# A nanobody against a RidA family protein: recognition through CDR3

The starting design was a 126-residue nanobody directed at a RidA family protein from Sphingomonadaceae. It sat with its CDR3 laid across the target's N-terminal segment and a neighbouring helix.

Target sequence: MASKPPLSPVRFAGSTAYISGQLPRGGDGKIITGDMRDQTRQALANLEAILKSEGLELADVVKVTAWITDADAMAEFNSVYREYFAEPYPTRSTIVSALVVPDALVEVEAVAYRNSK

Starting nanobody: QVQLVESGGGLVQAGGSLRLSCAASGRTSSINIMGWFRQAQGKEREFVATIILKIGITYYTNSVKGRFTISRDDATNTVYLQMNSLKPEDTAIYYCAASLEKHPMFGWLDDAYDYWGQGTQVTVSS

Co-folded model of the target and the binder:
């Protein structure tokens, strides 16, 4: 059985939450089977679960960085992304890159801000 | 200091059901995640199910999806595992675990959990 990697799921600096990159892992920690749409949905659901555990929501996200393995899947990524985020959208960088974990097509990193009001 | 006590194990025929309970006592207000693991004889302990207590989100290993349900009783600090459609391969010692971590990111790993129960045997006969 693998051990926890040396990272925090969330780290606050003041009101700003820095959230580790989310892979499309299912509940058992394995990368789910499926295409870019399936995997994006899982990665964003994982992000949302972390936000909720801190009393935050997707609307509190101000910055997203996404790594996708195939530029041709950008439209699939965006179609799912619109299901999770709404206006005003976070700022975003999207990059084509290989990922460290086999079979992963997408990884999503977020920065969120906790409003005190 | 949290203590976890499992109950509800036993012998059941294939296709049957059991409900396991895990009662938490002590400083339970600091517990954010609870889960179930199991260990069959001669095998490593494996993840079964987890629940994030505040928000009710649940996760399952693939082999139990649709058959097992993790739930909580807010009033009694008790977590349940309802096991339906049991198969001989579900035979194992079932352990309850609790974590001080708020985040579900590693809820399928043993070392994400700070407290463990003693285990309860589930035996499914063919």
């Amino acid at each position: 059985m693998a051990s926890k990697p040396p990272l925090s799921p969330v780290r606050f600096a003041g009101s700003t939450a820095y959230i580790s990159g989310q892979l499309p892992r299912g509940g058992d920690g394995k990368i789910i089977t499926g295409d870019m749409r399936d995997q994006t949905r899982q990665a964003l659901a994982n992000l949302e679960a972390i936000l909720k555990s801190e009393g935050l929501e997707l609307a509190d996200v101000v910055k997203v960085t996404a790594w996708i393995t195939d530029a041709d899947a950008m439209a699939e990524f965006n179609s799912v992304y619109r299901e999770y985020f709404a206006e005003p959208y976070p700022t975003r960088s999207t990059i084509v890159s290989a990922l460290v974990v086999p079979d992963a097509l997408v990884e999503v990193e977020a920065v969120a801000y906790r409003n005190s009001k | 200091q949290v203590q976890l006590v499992e109950s509800g194990g036993g012998l059941v025929q294939a296709g049957g059901s059991l409900r396991l309970s895990c009662a938490a006592s002590g400083r339970t207000s600091s517990i954010n995640i609870m889960g179930w693991f199991r260990q069959a004889q001669g095998k490593e302990r494996e993840f079964v199910a987890t629940i994030i207590l505040k928000i009710g989100i649940t996760y399952y290993t693939n082999s139990v999806k649709g058959r097992f349900t993790i739930s909580r009783d807010d009033a009694t600090n008790t977590v349940y595992l309802q096991m339906n459609s049991l198969k001989p391969e579900d035979t194992a010692i079932y352990y309850c675990a609790a974590s001080l971590e708020k985040h579900p990111m590693f809820g399928w790993l043993d070392d994400a959990y700070d407290y463990w129960g003693q285990g309860t045997q589930v035996t499914v006969s063919s």

Residues are numbered sequentially along each chain, not by an antibody scheme. CDR3 residues H103, P104 and M105 covered a largely nonpolar patch formed by the target's L7, P9, V10, A49 and I50, while F106, L109 and D111 followed its N-terminal segment. The binder's W108, Y59 and framework residue F47 met the target loop around G27, and I55 and I57 of CDR2 rested on the helix.

All structures and binding outcomes described here were predicted by computation, and none was measured. Each mutant was made from the incumbent, the best design up to that point, and compared with it.

## The helix and the N-terminal segment

K102Y replaced a CDR3 lysine that made a backbone hydrogen bond with the target's S53. The mutant showed a large loss of predicted affinity. No reliable binding pose emerged, so the cause is uncertain. A flexible, positive side chain may suit the neighbourhood of the target's acidic E54 better than a bulky neutral ring.

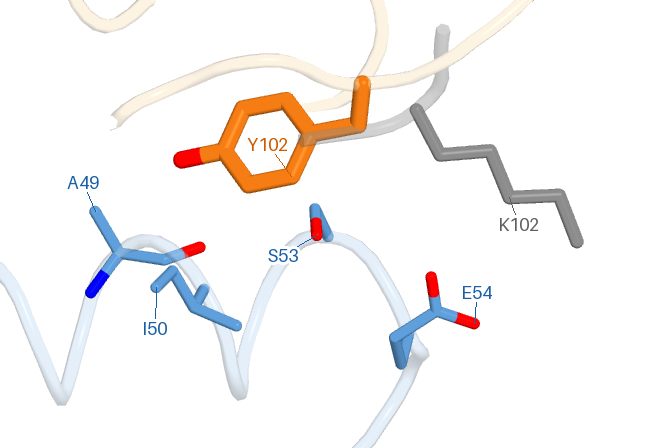
K102Y near target residues A49, I50, S53 and E54, with the old side chain in gray, the new one in orange and the target in blue. Dashes in these pictures mark polar contacts in a single prediction; some don't hold up in repeat predictions, and the text doesn't count them.

F106L altered the binder's phenylalanine that lay against K4, P5 and L7 of the target. In the model, binding moved sharply downward. Leucine only grazed K4 and P5, and the binder's adjacent M105 lost hold of the target's L7 and S20. The broad ring probably both covered this stretch and steadied its neighbour.

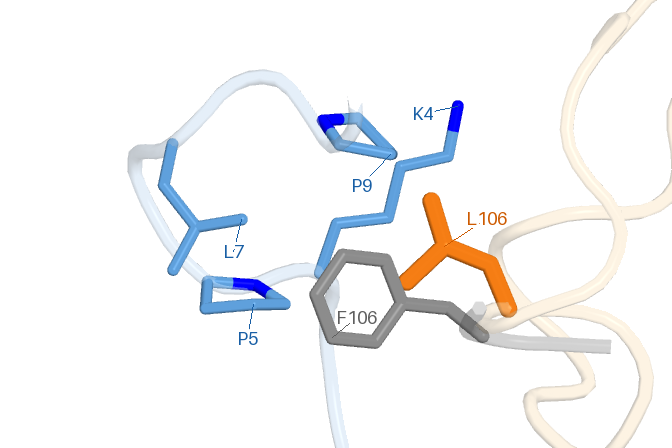
F106L with the target's K4, P5, L7 and P9.

L109D put a carboxylate in place of the CDR3 leucine that rested on the target's A2, S3 and K4. With this replacement, predicted affinity fell steeply, and the complex could not be modelled with confidence. Although the target's K4 offered an opposite charge, the site apparently called for nonpolar surface, and aspartate is costly to strip of water.

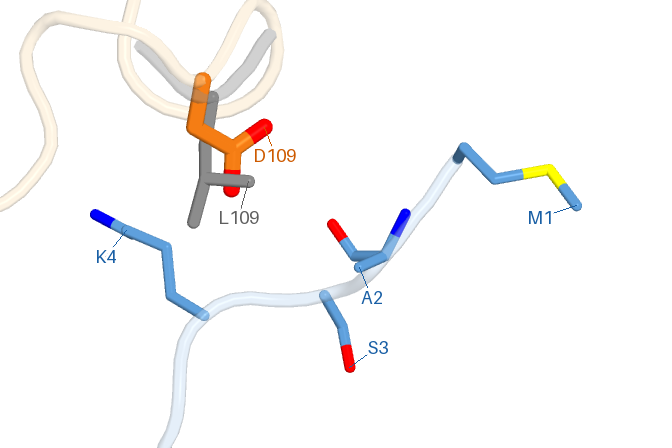
L109D beside target residues M1, A2, S3 and K4.

## The nonpolar patch and the G27 loop

M105L changed the binder's methionine that reached L7, P9, S20 and I50 on the target. The result was a loss of predicted affinity. Leucine kept P9 and I50 but missed L7 and S20. Both side chains are hydrophobic, so the difference probably lay in shape: methionine is longer and unbranched, and can bend along an uneven surface.

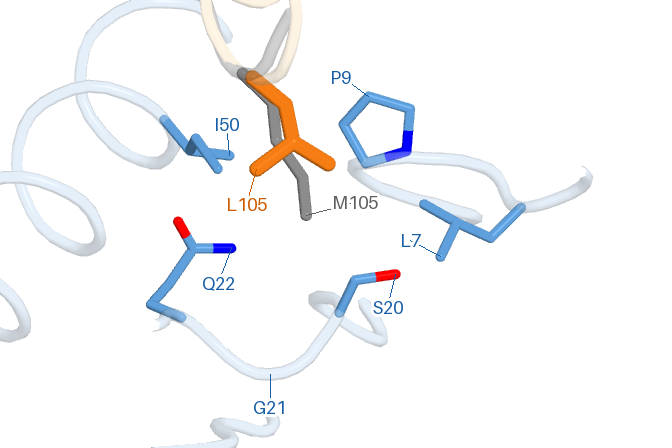
M105L among the target's L7, P9, S20, G21, Q22 and I50.

Y59L replaced a CDR2 tyrosine that leaned on the target's G27. Relative to the incumbent, modelled binding moved downward. Leucine still touched G27, so the contacts alone did not explain the decline. Glycine leaves its backbone exposed, and a flat ring may cover that surface better than a branched chain.

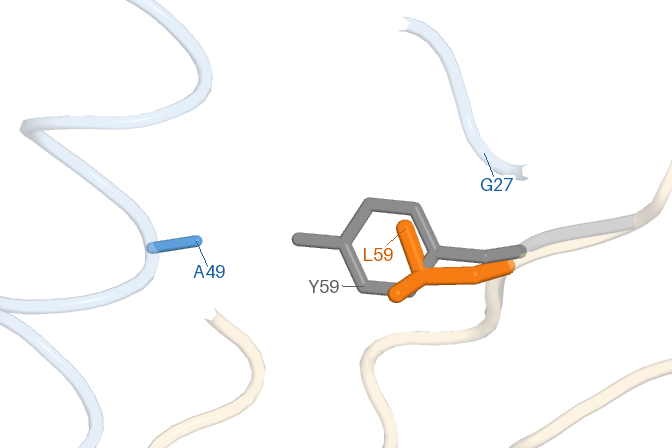
Y59L with target residues G27 and A49.

## Around the target's K4

E101S removed the CDR3 glutamate that formed a salt bridge with the target's K4. Predicted affinity held steady, and the starting design remained the incumbent. Serine made no lasting contact, and the binder's P104 slipped from the target's A49 and I50. The salt bridge seemed to contribute little, as is common when water competes for both charges.

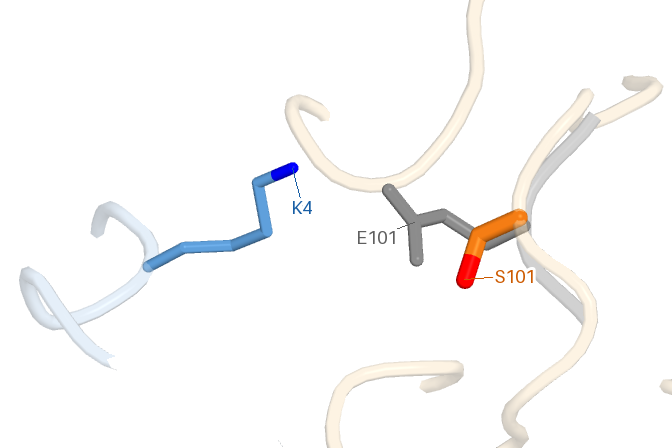
E101S and the target's K4.

L109F set an aromatic ring where the binder's leucine met the target's A2, S3 and K4. The mutant registered a loss of predicted affinity. Phenylalanine kept those contacts and added P5, and the binder's N62 gained a hydrogen bond to the target's D28. However, the binder's F47 left G27, and the E101 salt bridge broke. The ring may have been too bulky to fit without disturbing the rest of the interface.

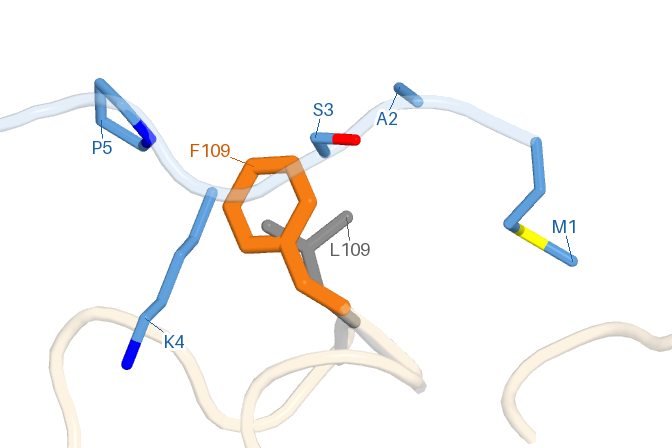
L109F alongside target residues M1, A2, S3, K4 and P5.

D111F exchanged a CDR3 aspartate that touched the target's S3 and K4 and hydrogen-bonded to the K4 backbone. Modelled binding moved neither up nor down, and the replacement was not kept. Phenylalanine spread over A2 through P5, but the hydrogen bond disappeared and the binder's F106 and L109 both lost K4. The new packing seems merely to have offset what it displaced.

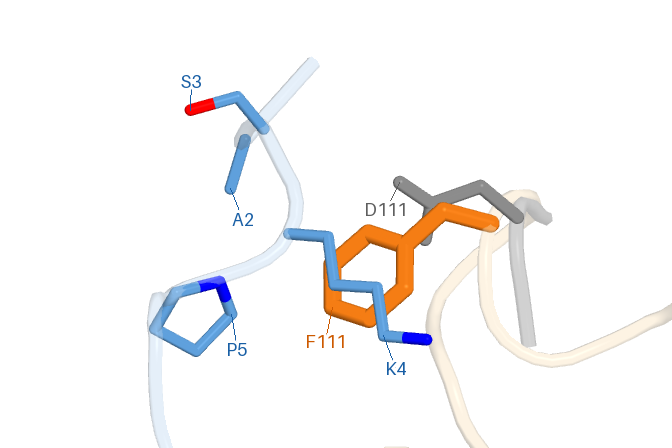
D111F against the target's A2, S3, K4 and P5.

F106V placed a short, branched side chain at the binder position whose ring covered the target's K4, P5 and L7. Predicted affinity fell by a wide margin, and no dependable pose was found. Together with the leucine mutant, this suggested that hydrophobicity was not enough here without the area and flatness of a ring.

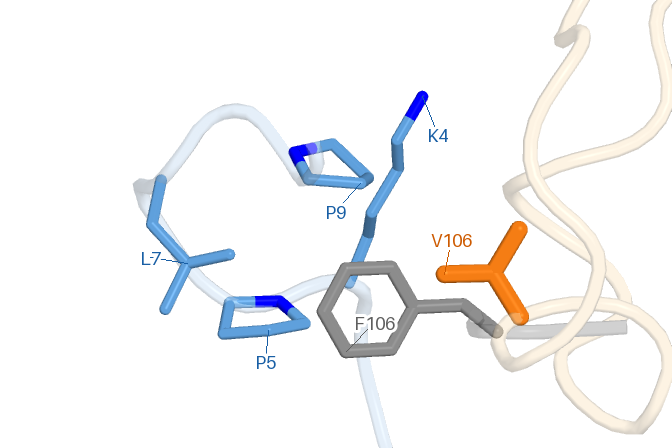
F106V near target residues K4, P5, L7 and P9.

A112L enlarged a CDR3 alanine that only brushed the target's K4. This brought a gain in predicted affinity, and the mutant became the incumbent. Leucine also touched K4 only lightly, and the binder's E101 lost its salt bridge, so the contacts gave no clear explanation. The larger side chain may have supported the CDR3 loop or sheltered the hydrocarbon part of the lysine.

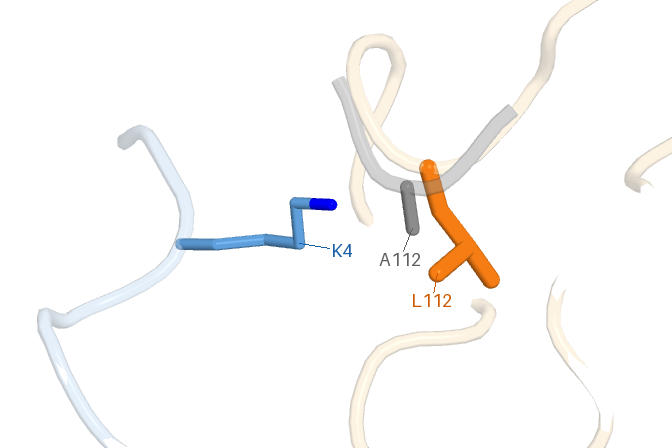
A112L next to the target's K4.

## Between the G27 loop and the helix

G107T, made on the A112L background, added a side chain at a CDR3 glycine that had no persistent contact with the target. In the model, binding moved strongly upward, and A112L+G107T became the incumbent. Threonine just grazed the target's G27, while the binder's P104 gained contact with the target's S53. So little new contact hardly accounted for the effect. Threonine restricts the backbone far more than glycine does, and it may have held the loop in its binding shape.

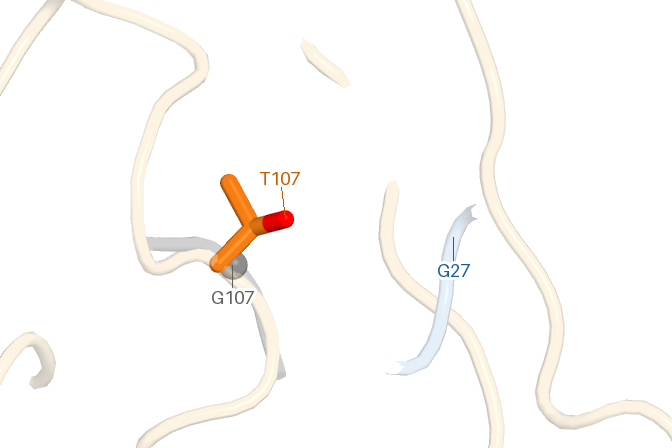
G107T with target residue G27.

K54L replaced a CDR2 lysine that had no regular partner on the target. Predicted affinity was essentially unchanged, and the incumbent stayed. Leucine found no partner either, which suggested that this position lay outside the working interface. The binder's P104 lost its contact with the target's S53 at no evident cost.

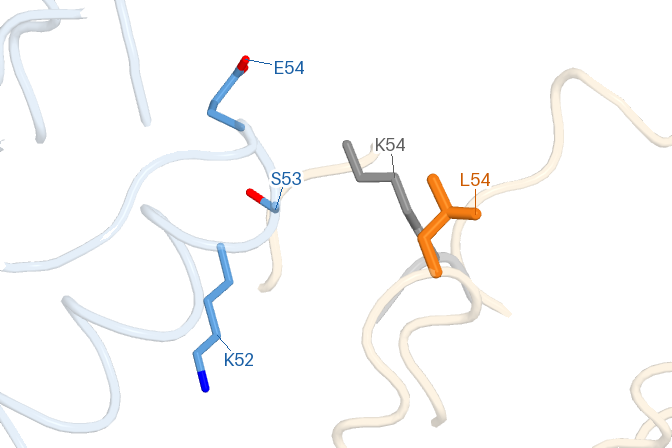
K54L near the target's K52, S53 and E54.

W108H shrank the CDR3 tryptophan that, in the incumbent, lay on the target's R25, D28 and G29. The mutant suffered a large loss of predicted affinity. The pose shifted, leaving histidine in faint contact with the target's P5. The binder's I55 picked up A49, and its Y59 reached G26 and hydrogen-bonded to N46, but P104, M105 and L109 lost the target's S53, I50 and A2, respectively. The large indole probably anchored the nanobody's orientation in a way the smaller, more polar ring could not.

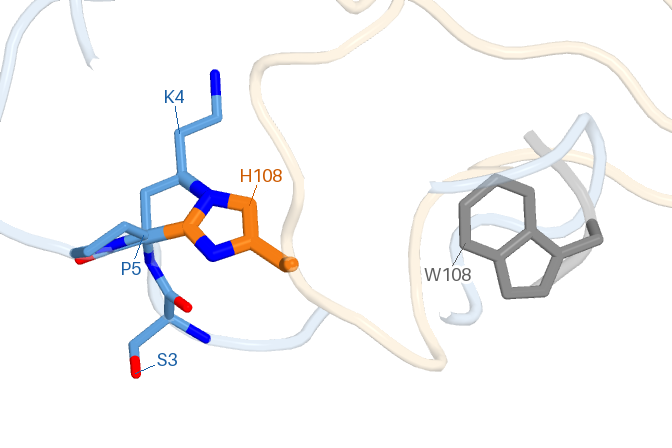
W108H with target residues S3, K4 and P5, the old binder laid onto the new pose.

I55L swapped the CDR2 isoleucine that touched the target's K52 for its isomer. Modelled binding stayed level with the incumbent, and the replacement was not carried forward. Leucine kept K52 and added S53. This edge of the helix appeared to accept either branching pattern.

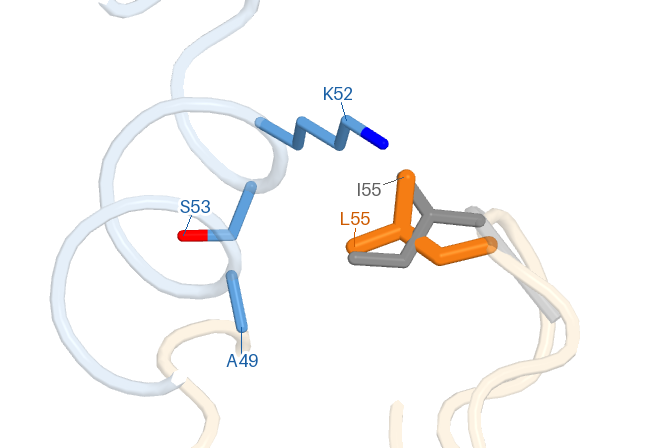
I55L beside the target's A49, K52 and S53.

P104F replaced the CDR3 proline seated on A49, I50 and S53 of the target helix. Predicted affinity dropped steeply. Phenylalanine retained A49 and S53 but not I50, and the binder's L112 lost the target's K4. Proline is compact and fixes its own backbone, so the replacement probably crowded the helix, loosened the loop, or both.

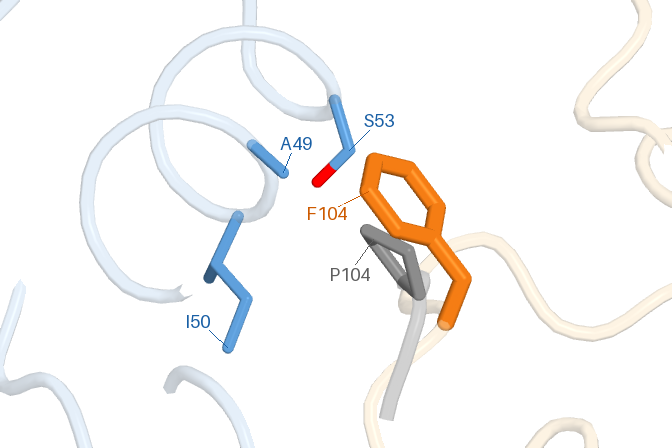
P104F against target residues A49, I50 and S53.

## Along the target's N terminus

D110S removed the charge from a CDR3 aspartate that touched the target's M1. Predicted affinity was on a par with the incumbent, which was retained. Serine touched M1 as well, suggesting that this contact at the chain end did not depend on a carboxylate.

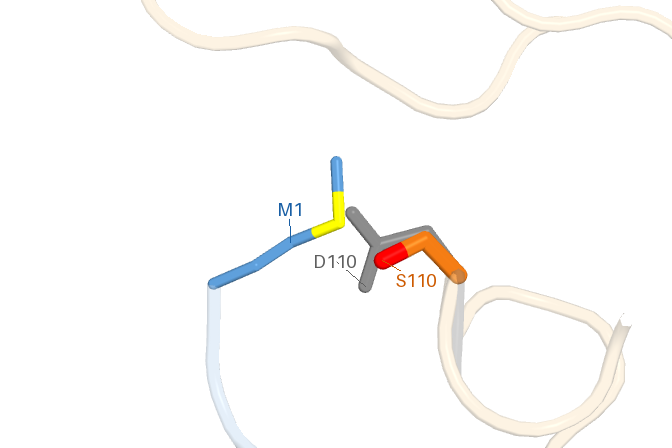
D110S with the target's M1.

F106Y added a hydroxyl to the binder's ring lying on the target's K4, P5 and L7. In the model, binding moved in neither direction, and phenylalanine was kept. Tyrosine held P5 and L7, though not K4. Its acceptance, where leucine and valine had fared so poorly, supported the inference that the aromatic ring was what mattered.

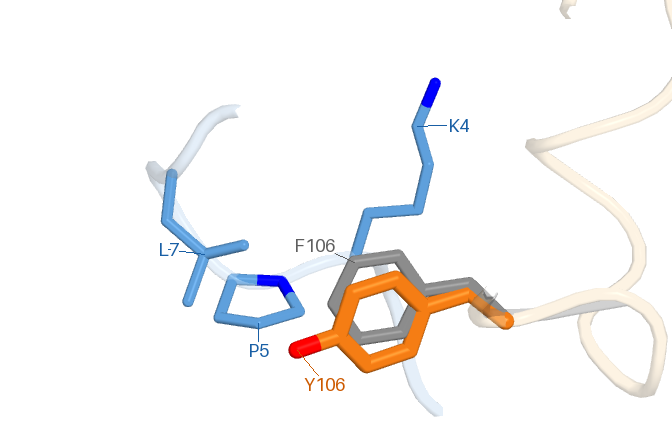
F106Y with target residues K4, P5 and L7.

L112G stripped the side chain from the binder's leucine, which in the incumbent had settled against the target's K4. Predicted affinity fell. Glycine made only glancing contact with K4, and the binder's P104 lost the target's S53. Leucine had thus outperformed both alanine and glycine, consistent with nonpolar bulk covering the lysine or bracing the loop.

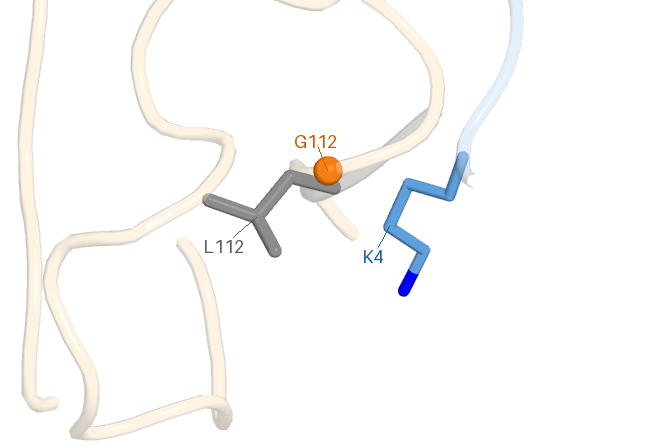
L112G next to the target's K4.

## The resulting complex

The best design overall was A112L+G107T, whose predicted binding far exceeded that of the starting nanobody.

Final nanobody: QVQLVESGGGLVQAGGSLRLSCAASGRTSSINIMGWFRQAQGKEREFVATIILKIGITYYTNSVKGRFTISRDDATNTVYLQMNSLKPEDTAIYYCAASLEKHPMFTWLDDLYDYWGQGTQVTVSS

Its interface was modelled with confidence and preserved most of the original CDR3 contacts. The binder's E101 no longer paired with the target's K4, while K102 formed a salt bridge with the target's E54.

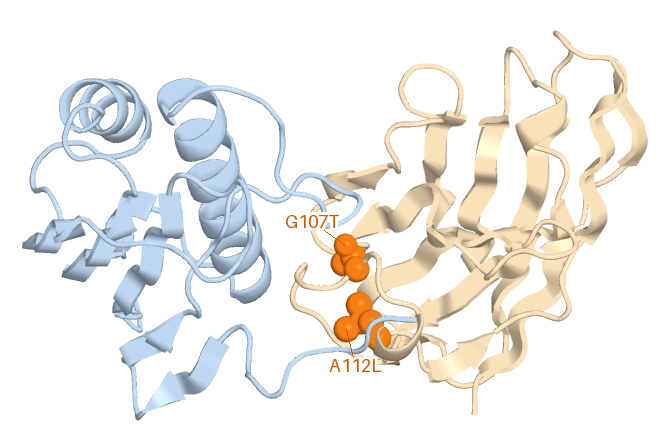
The whole final complex, with the target in pale blue, the binder in pale orange and the side chains that differ from the start as orange spheres.

## What the target asks of a binder

The predictions favored a closely fitted, largely nonpolar CDR3. The main positions were a compact proline at 104 against the target helix, a flexible methionine at 105 between the target's L7 and I50, an aromatic ring at 106 over P5 and L7, tryptophan at 108 on the R25–G29 loop, and leucine at 109 along A2–K4. Lysine at 102 and tyrosine at 59 were each preferred to the one alternative tried. The binder's H103, hydrogen-bonded to the target's E54, was never varied.

Both predicted gains came from enlarging small residues beside these anchors, with threonine at 107 and leucine at 112. Binder positions 54, 55, 101, 110 and 111 each tolerated a replacement without benefit. The predictions argued against smaller side chains at 106, 108 and 112, branching at 105, a bulky ring at 102, 104 or 109, and a negative charge at 109.